# Side-chain chemistry of a minibinder against late control gene D protein

How does a small protein hold on to a surface that mixes exposed backbone, hydrophobic side chains and charged loops? That is the problem at this site on late control gene D protein (GPD) from Hyphomicrobiales. Burying nonpolar surface is generally favorable, but each polar group buried along with it gives up water and needs a new partner.

Here is the target: MKLARYDFTVVRGNNRPITFRFKTGAVGAAEPLDLSGGEIVLTLVSRLGLLRKSTGDADGLTVIPSAGALTWQPTLAESRAIPEGRLSTYEIEWRRPDGSQFTLLRGAITGVGGLADD

And here is our starting binder, of 88 residues: SEELERALEEAGRRYNRTLQELQAKIDALKRELRRAKRQGPSAERDAEIRRLRARMEQYRQEIQQKAPSPIIVILLNPGDGRPRIYME

Every structure and outcome we discuss is a computed prediction, untested by experiment.

The binder's first strand pairs with the backbone of target T19, R21 and K23, and its second strand lies against the target's N-terminal residues. Its two helices meet a neighboring surface that includes target T9, V11, E84 and the stretch from V112 to L115. Each design is made from, and compared with, the best one so far. We call that the reference, and for now it is the starting binder.

## The connecting loop and the first helix

We begin with S69Q, which is predicted to be neutral. Binder position 69 sits in the loop leading into the first strand, where serine rests against target P17. Glutamine does the same. Contacts appear elsewhere, including a salt bridge from binder K37 to target D117, but they bring no net advantage, and the reference stands.

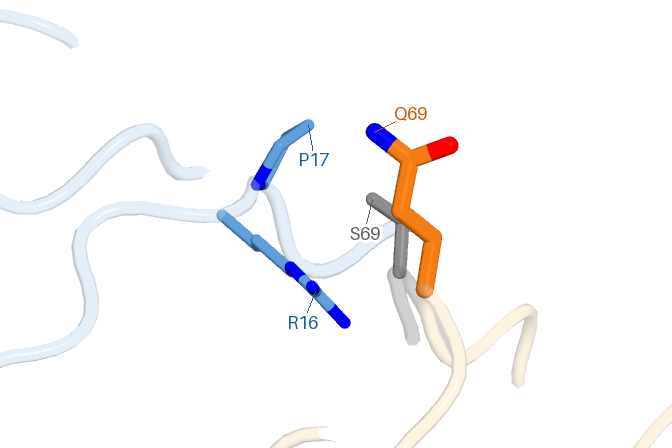
S69Q beside target R16 and P17, with the old side chain in gray, the new one in orange and target residues in blue. Throughout, dashed lines are the polar contacts of just the one model drawn; the discussion ignores those that don't recur across predictions.

Next, Q23F and I26S together are predicted to destabilize the complex. In the first helix, binder Q23 hydrogen-bonds to target E84 and the backbone of G113 while leaning on V112. Phenylalanine lies against target T110 and V112 but cannot supply those bonds. Serine gives up the slight touch that I26 makes with target G114, and some distant contacts also disappear. The lost polar partners are a plausible cause, though we cannot separate the substitutions.

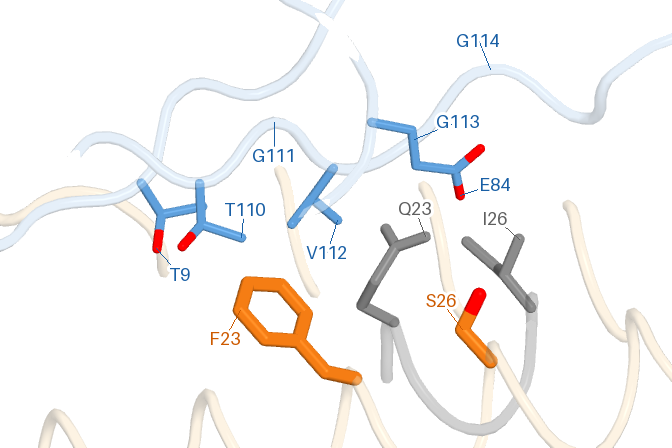
Q23F and I26S with target T9, E84 and T110 through G114.

## The strands and the helix beside them

The combination I72R, L75E and I85E is predicted to be deleterious. All three put charges at hydrophobic strand positions. Binder I72 normally nestles against target Y6 and F20; arginine leaves them for the backbone of T9, and the strand pairing with target R21 is lost. Binder E75 only grazes target K23, where leucine also covers T24, V27 and A30. Binder E85 gains a hydrogen bond to target Y6 but loses touch with R5. The new polar contacts apparently do not repay the lost packing and pairing.

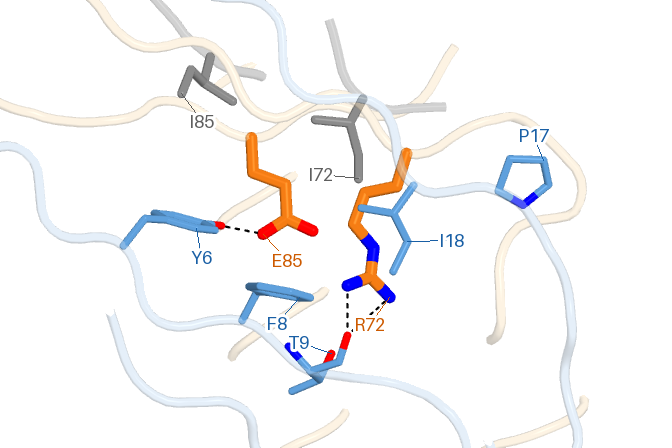
I72R and I85E near target Y6, F8 and T9, with the old binder laid onto the new pose.

With L19K and R84V, the prediction is a strongly destabilized complex. In the reference, binder L19 in the first helix contacts target T9, and R84 in the second strand contacts target V27. The variant cannot be placed reliably, so we have no new contacts to read. A lysine may be costly to bury at position 19, but losing the arginine could matter too.

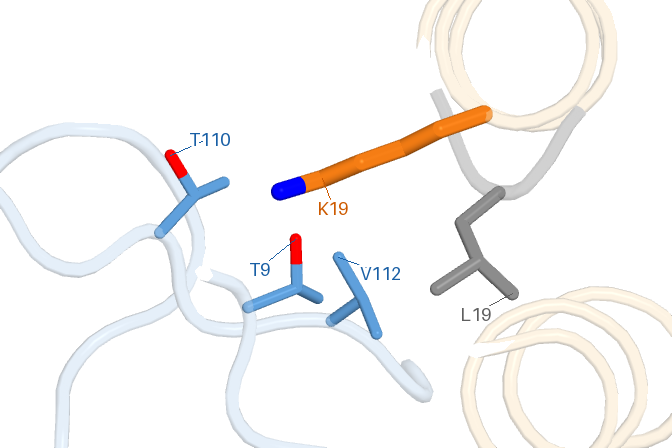
L19K near target T9, T110 and V112, with the variant laid onto the earlier design's pose.

On its own, I26N is predicted to be deleterious. Isoleucine at this helical position only brushes target G114, whereas asparagine hydrogen-bonds to target E84 and meets G113. Farther away, binder N16 loses its bond to target Y6. These contacts do not clearly explain the result, which reminds us that a new hydrogen bond need not be a net gain.

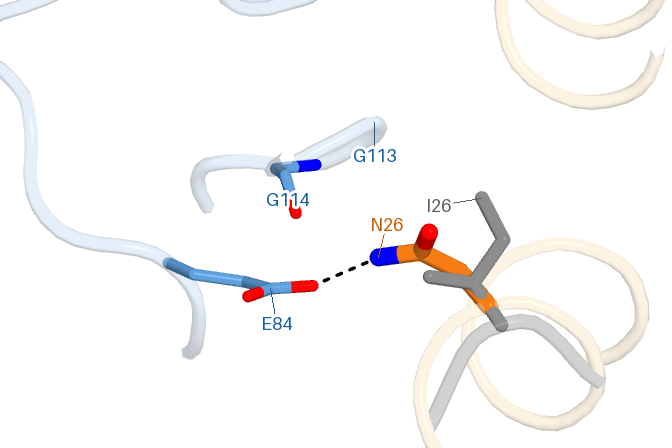
I26N with target E84, G113 and G114.

Now take L76V, a substitution predicted to be neutral. Valine preserves the first strand's backbone pairing with target K23, although the shorter side chain no longer reaches target F22. That particular leucine contact therefore seems to contribute little. Our reference is still the starting binder.

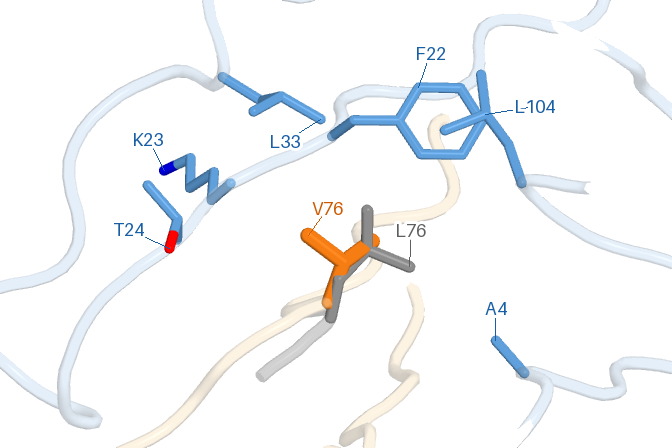
L76V among target A4, F22, K23, L33 and L104.

## The helical face and the hydrophobic strand surface

A design carrying K30Y, M56V and S69F is predicted to be strongly deleterious. It removes the charge that binder K30 pairs with target E84, shortens the second-helix residue that touches target L115, and puts a ring at the loop position beside target P17. No trustworthy arrangement of the complex emerges. We can suspect the missing salt bridge, or valine's poor fit to helices, without assigning blame.

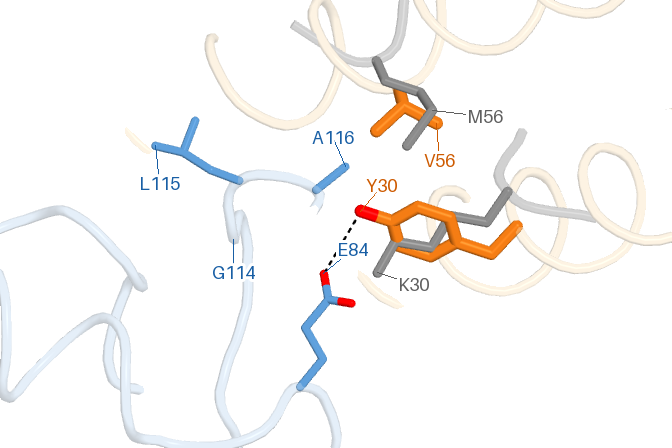
K30Y and M56V near target E84, G114, L115 and A116.

The single substitution I74E is predicted to destabilize the complex. Binder I74 lies in the middle of the paired strand, its backbone bonded to target R21 and K23 and its side chain against F20, F22 and L105. The variant's placement is uncertain, but the likely chemistry is simple: a carboxylate among these nonpolar groups would shed water and receive little in return.

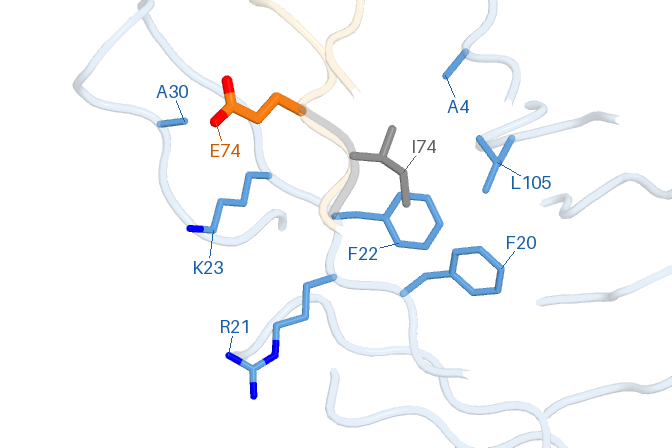
I74E with target F20, R21, F22, K23 and L105.

Pairing K30V with L76W is predicted to destabilize the complex severely. Valine cannot form the salt bridge to target E84, and tryptophan needs much more room than leucine beside target F22. Either could be responsible, and without a dependable model of the bound state, crowding remains a guess.

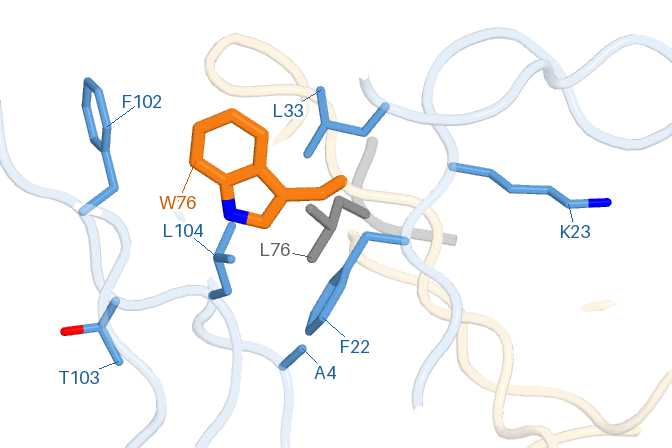
L76W near target A4, F22, L33 and L104.

For I63G, the predicted effect is deleterious. Binder I63 extends from the second helix onto target V11. Glycine removes that side chain and also tends to loosen helices. We cannot say with confidence where this variant sits, so the cost could lie in packing, folding or both.

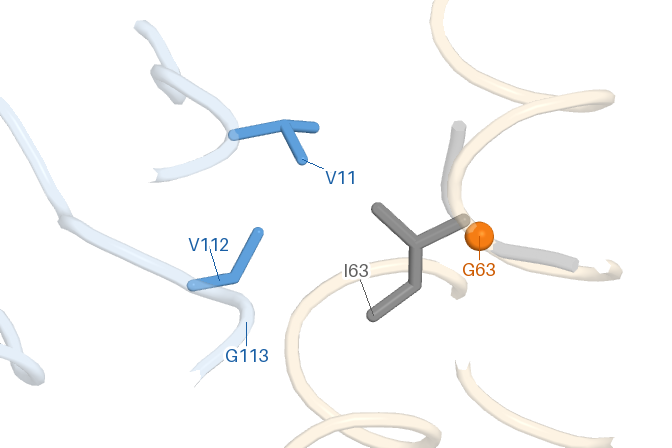
I63G with target V11, V112 and G113.

## Around the target's N-terminal strands

Together, S69E, L75W and P83L are predicted to be neutral. Binder E69 stays against target P17. Binder W75 keeps leucine's neighbors and adds a hydrogen bond to the backbone of target G25, while the adjacent L76 gains backbone bonds to target T24 and G25. On the other side of the ledger, position 83 keeps target A4 but loses K2, and contacts with target M1 and F22 drop away. Gains and losses may cancel, and we carry none of these forward.

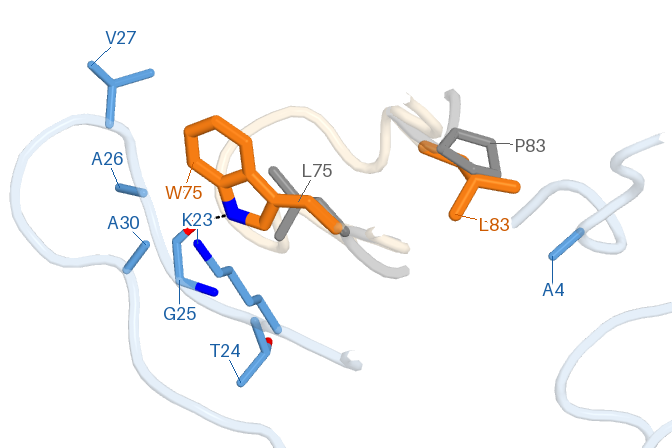
L75W and P83L with target A4, K23 through V27, and A30.

In the first helix, N16E is predicted to be beneficial. The asparagine hydrogen-bonds to target Y6, while glutamate bonds to target T9 instead. Its longer reach and charged acceptor group plausibly suit the threonine better. Because it is the only substitution, we can credit it directly, and this design becomes the reference.

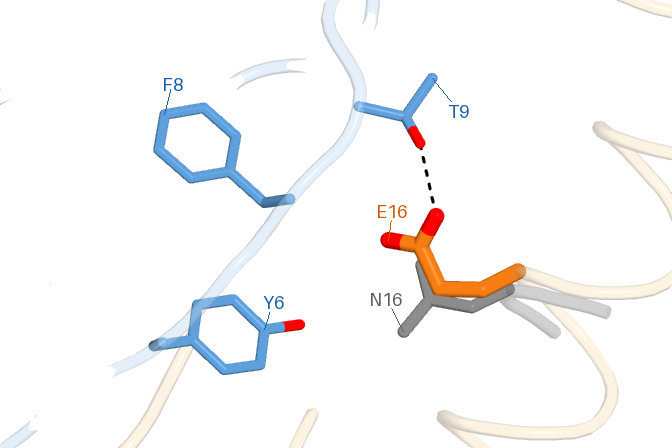
N16E with target Y6, F8 and T9.

## The target's C-terminal loop and the end of the paired strand

Added to that reference, Q23R is predicted to be strongly deleterious. You might expect arginine to suit target E84, yet the model finds no convincing way to dock this binder. Glutamine's compact amide can both donate and accept hydrogen bonds, and it fits among target E84, V112 and G113. Taken with the earlier phenylalanine design, this suggests that size and bonding geometry matter more here than opposite charge.

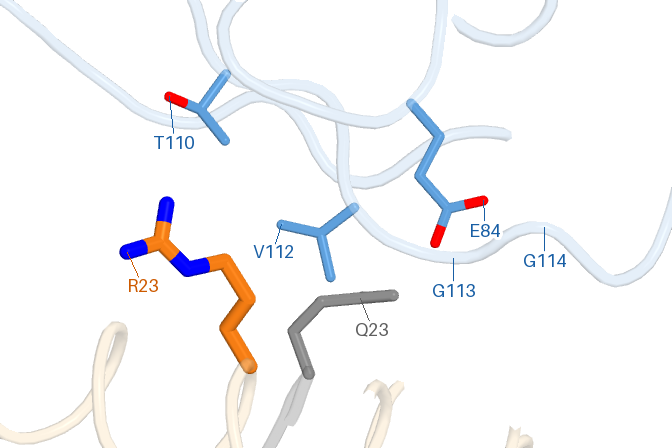
Q23R near target E84, T110, V112 and G113.

M56K with L76F is predicted to stabilize the complex. Binder M56 has no persistent target contact in the current reference, and lysine reaches the backbone of target L115. At position 76, phenylalanine retains target F22 and extends to M1, A4, L33 and L104, while backbone bonds to T24 and G25 join the pairing with K23. The ring may fill space that leucine and valine both leave open, with less bulk than tryptophan. Neither substitution is tested alone, and both enter the reference alongside N16E.

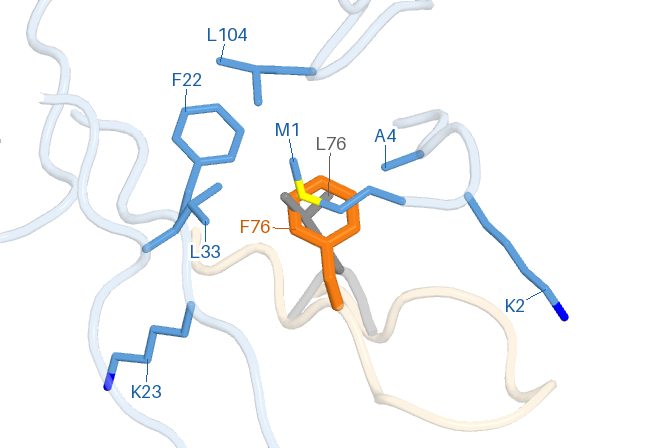
L76F among target M1, A4, F22, L33 and L104.

Now we add K30R, I63M and L75A, a set predicted to be strongly beneficial. Arginine keeps lysine's salt bridge to target E84 and its contacts with D117 and D118, and adds hydrogen bonds to the backbone of G114 and A116. Its broad guanidinium group is well suited to gathering several oxygen atoms. Methionine keeps target V11 and V112 and also reaches G113.

Alanine surrenders most of leucine's contacts, only skimming target K23, but binder P78 now meets target A26, and binder R84 bonds to the backbone of target G25. Whether alanine helps or is merely tolerated is unresolved. All three substitutions pass into the reference.

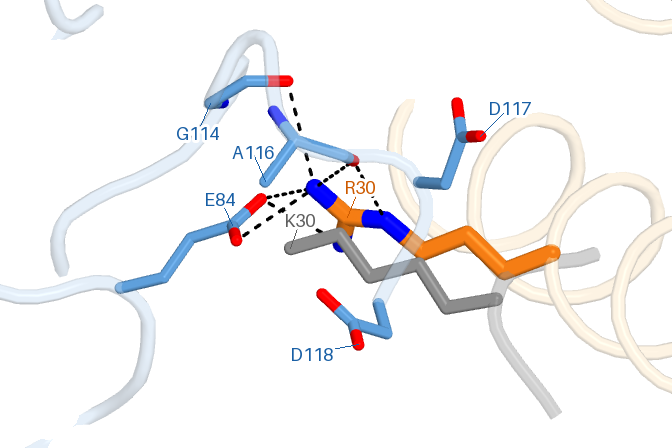
K30R with target E84, G114, A116, D117 and D118.

## The basic residues along the strand edge

The set A67E, I71E and V73M is predicted to destabilize the complex greatly. Binder A67 bonds through its backbone to target R16, and I71 rests on target T19 and R21; the glutamates form salt bridges with R16 and R21, respectively. Position 73 shifts from target K23 to R21. Meanwhile, binder E88 loses its own bridge to target R21, and binder Q64 and S69 lose their packing against target V11 and P17. Exposed salt bridges often earn little, and these may displace existing interactions, though the contacts do not fully explain so large a penalty. We keep the reference.

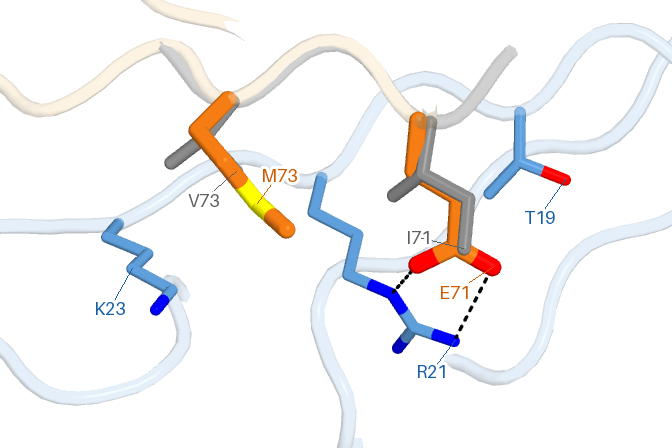
I71E and V73M with target T19, R21 and K23.

## The whole interface

The best design overall carries N16E, K30R, M56K, I63M, L75A and L76F. Its interface is modelled with confidence, and the complex is predicted to be far more stable than the one we start with.

Its sequence is: SEELERALEEAGRRYERTLQELQAKIDALRRELRRAKRQGPSAERDAEIRRLRARKEQYRQEMQQKAPSPIIVIAFNPGDGRPRIYME

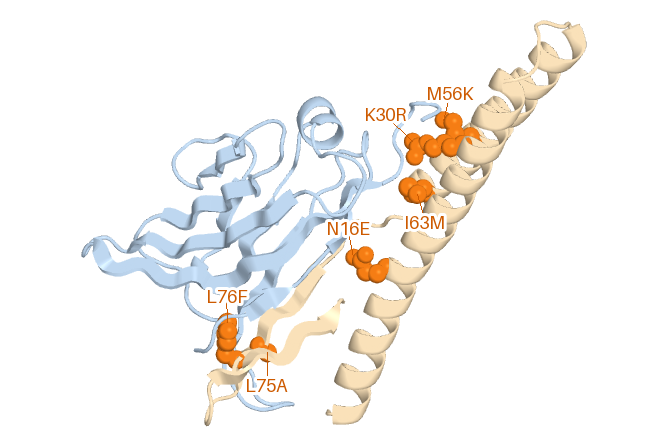
The final complex, with the target in pale blue, the binder in pale orange and side chains that differ from the start as orange spheres.

So what does this target want? The predictions favor a binder strand paired along target T19 to G25, with hydrophobic side chains at 72 and 74 facing target Y6, F20, F22 and L105. The best designs add phenylalanine at 76. Binder position 75 can be small, and loop position 69 accepts several polar residues.

On the helices, they favor glutamate at 16 for target T9 and glutamine at 23 for target E84 and G113, with nonpolar side chains at 19 and 63 near target V11. Arginine at 30 and lysine at 56 suit the target's acidic C-terminal region, although that evidence comes from combined substitutions.

They argue against charging the hydrophobic positions, placing glycine at 63, enlarging 23, making 26 small and polar, or removing the positive charge at 30. They also discourage adding salt bridges along the strand edge at the expense of contacts already in place.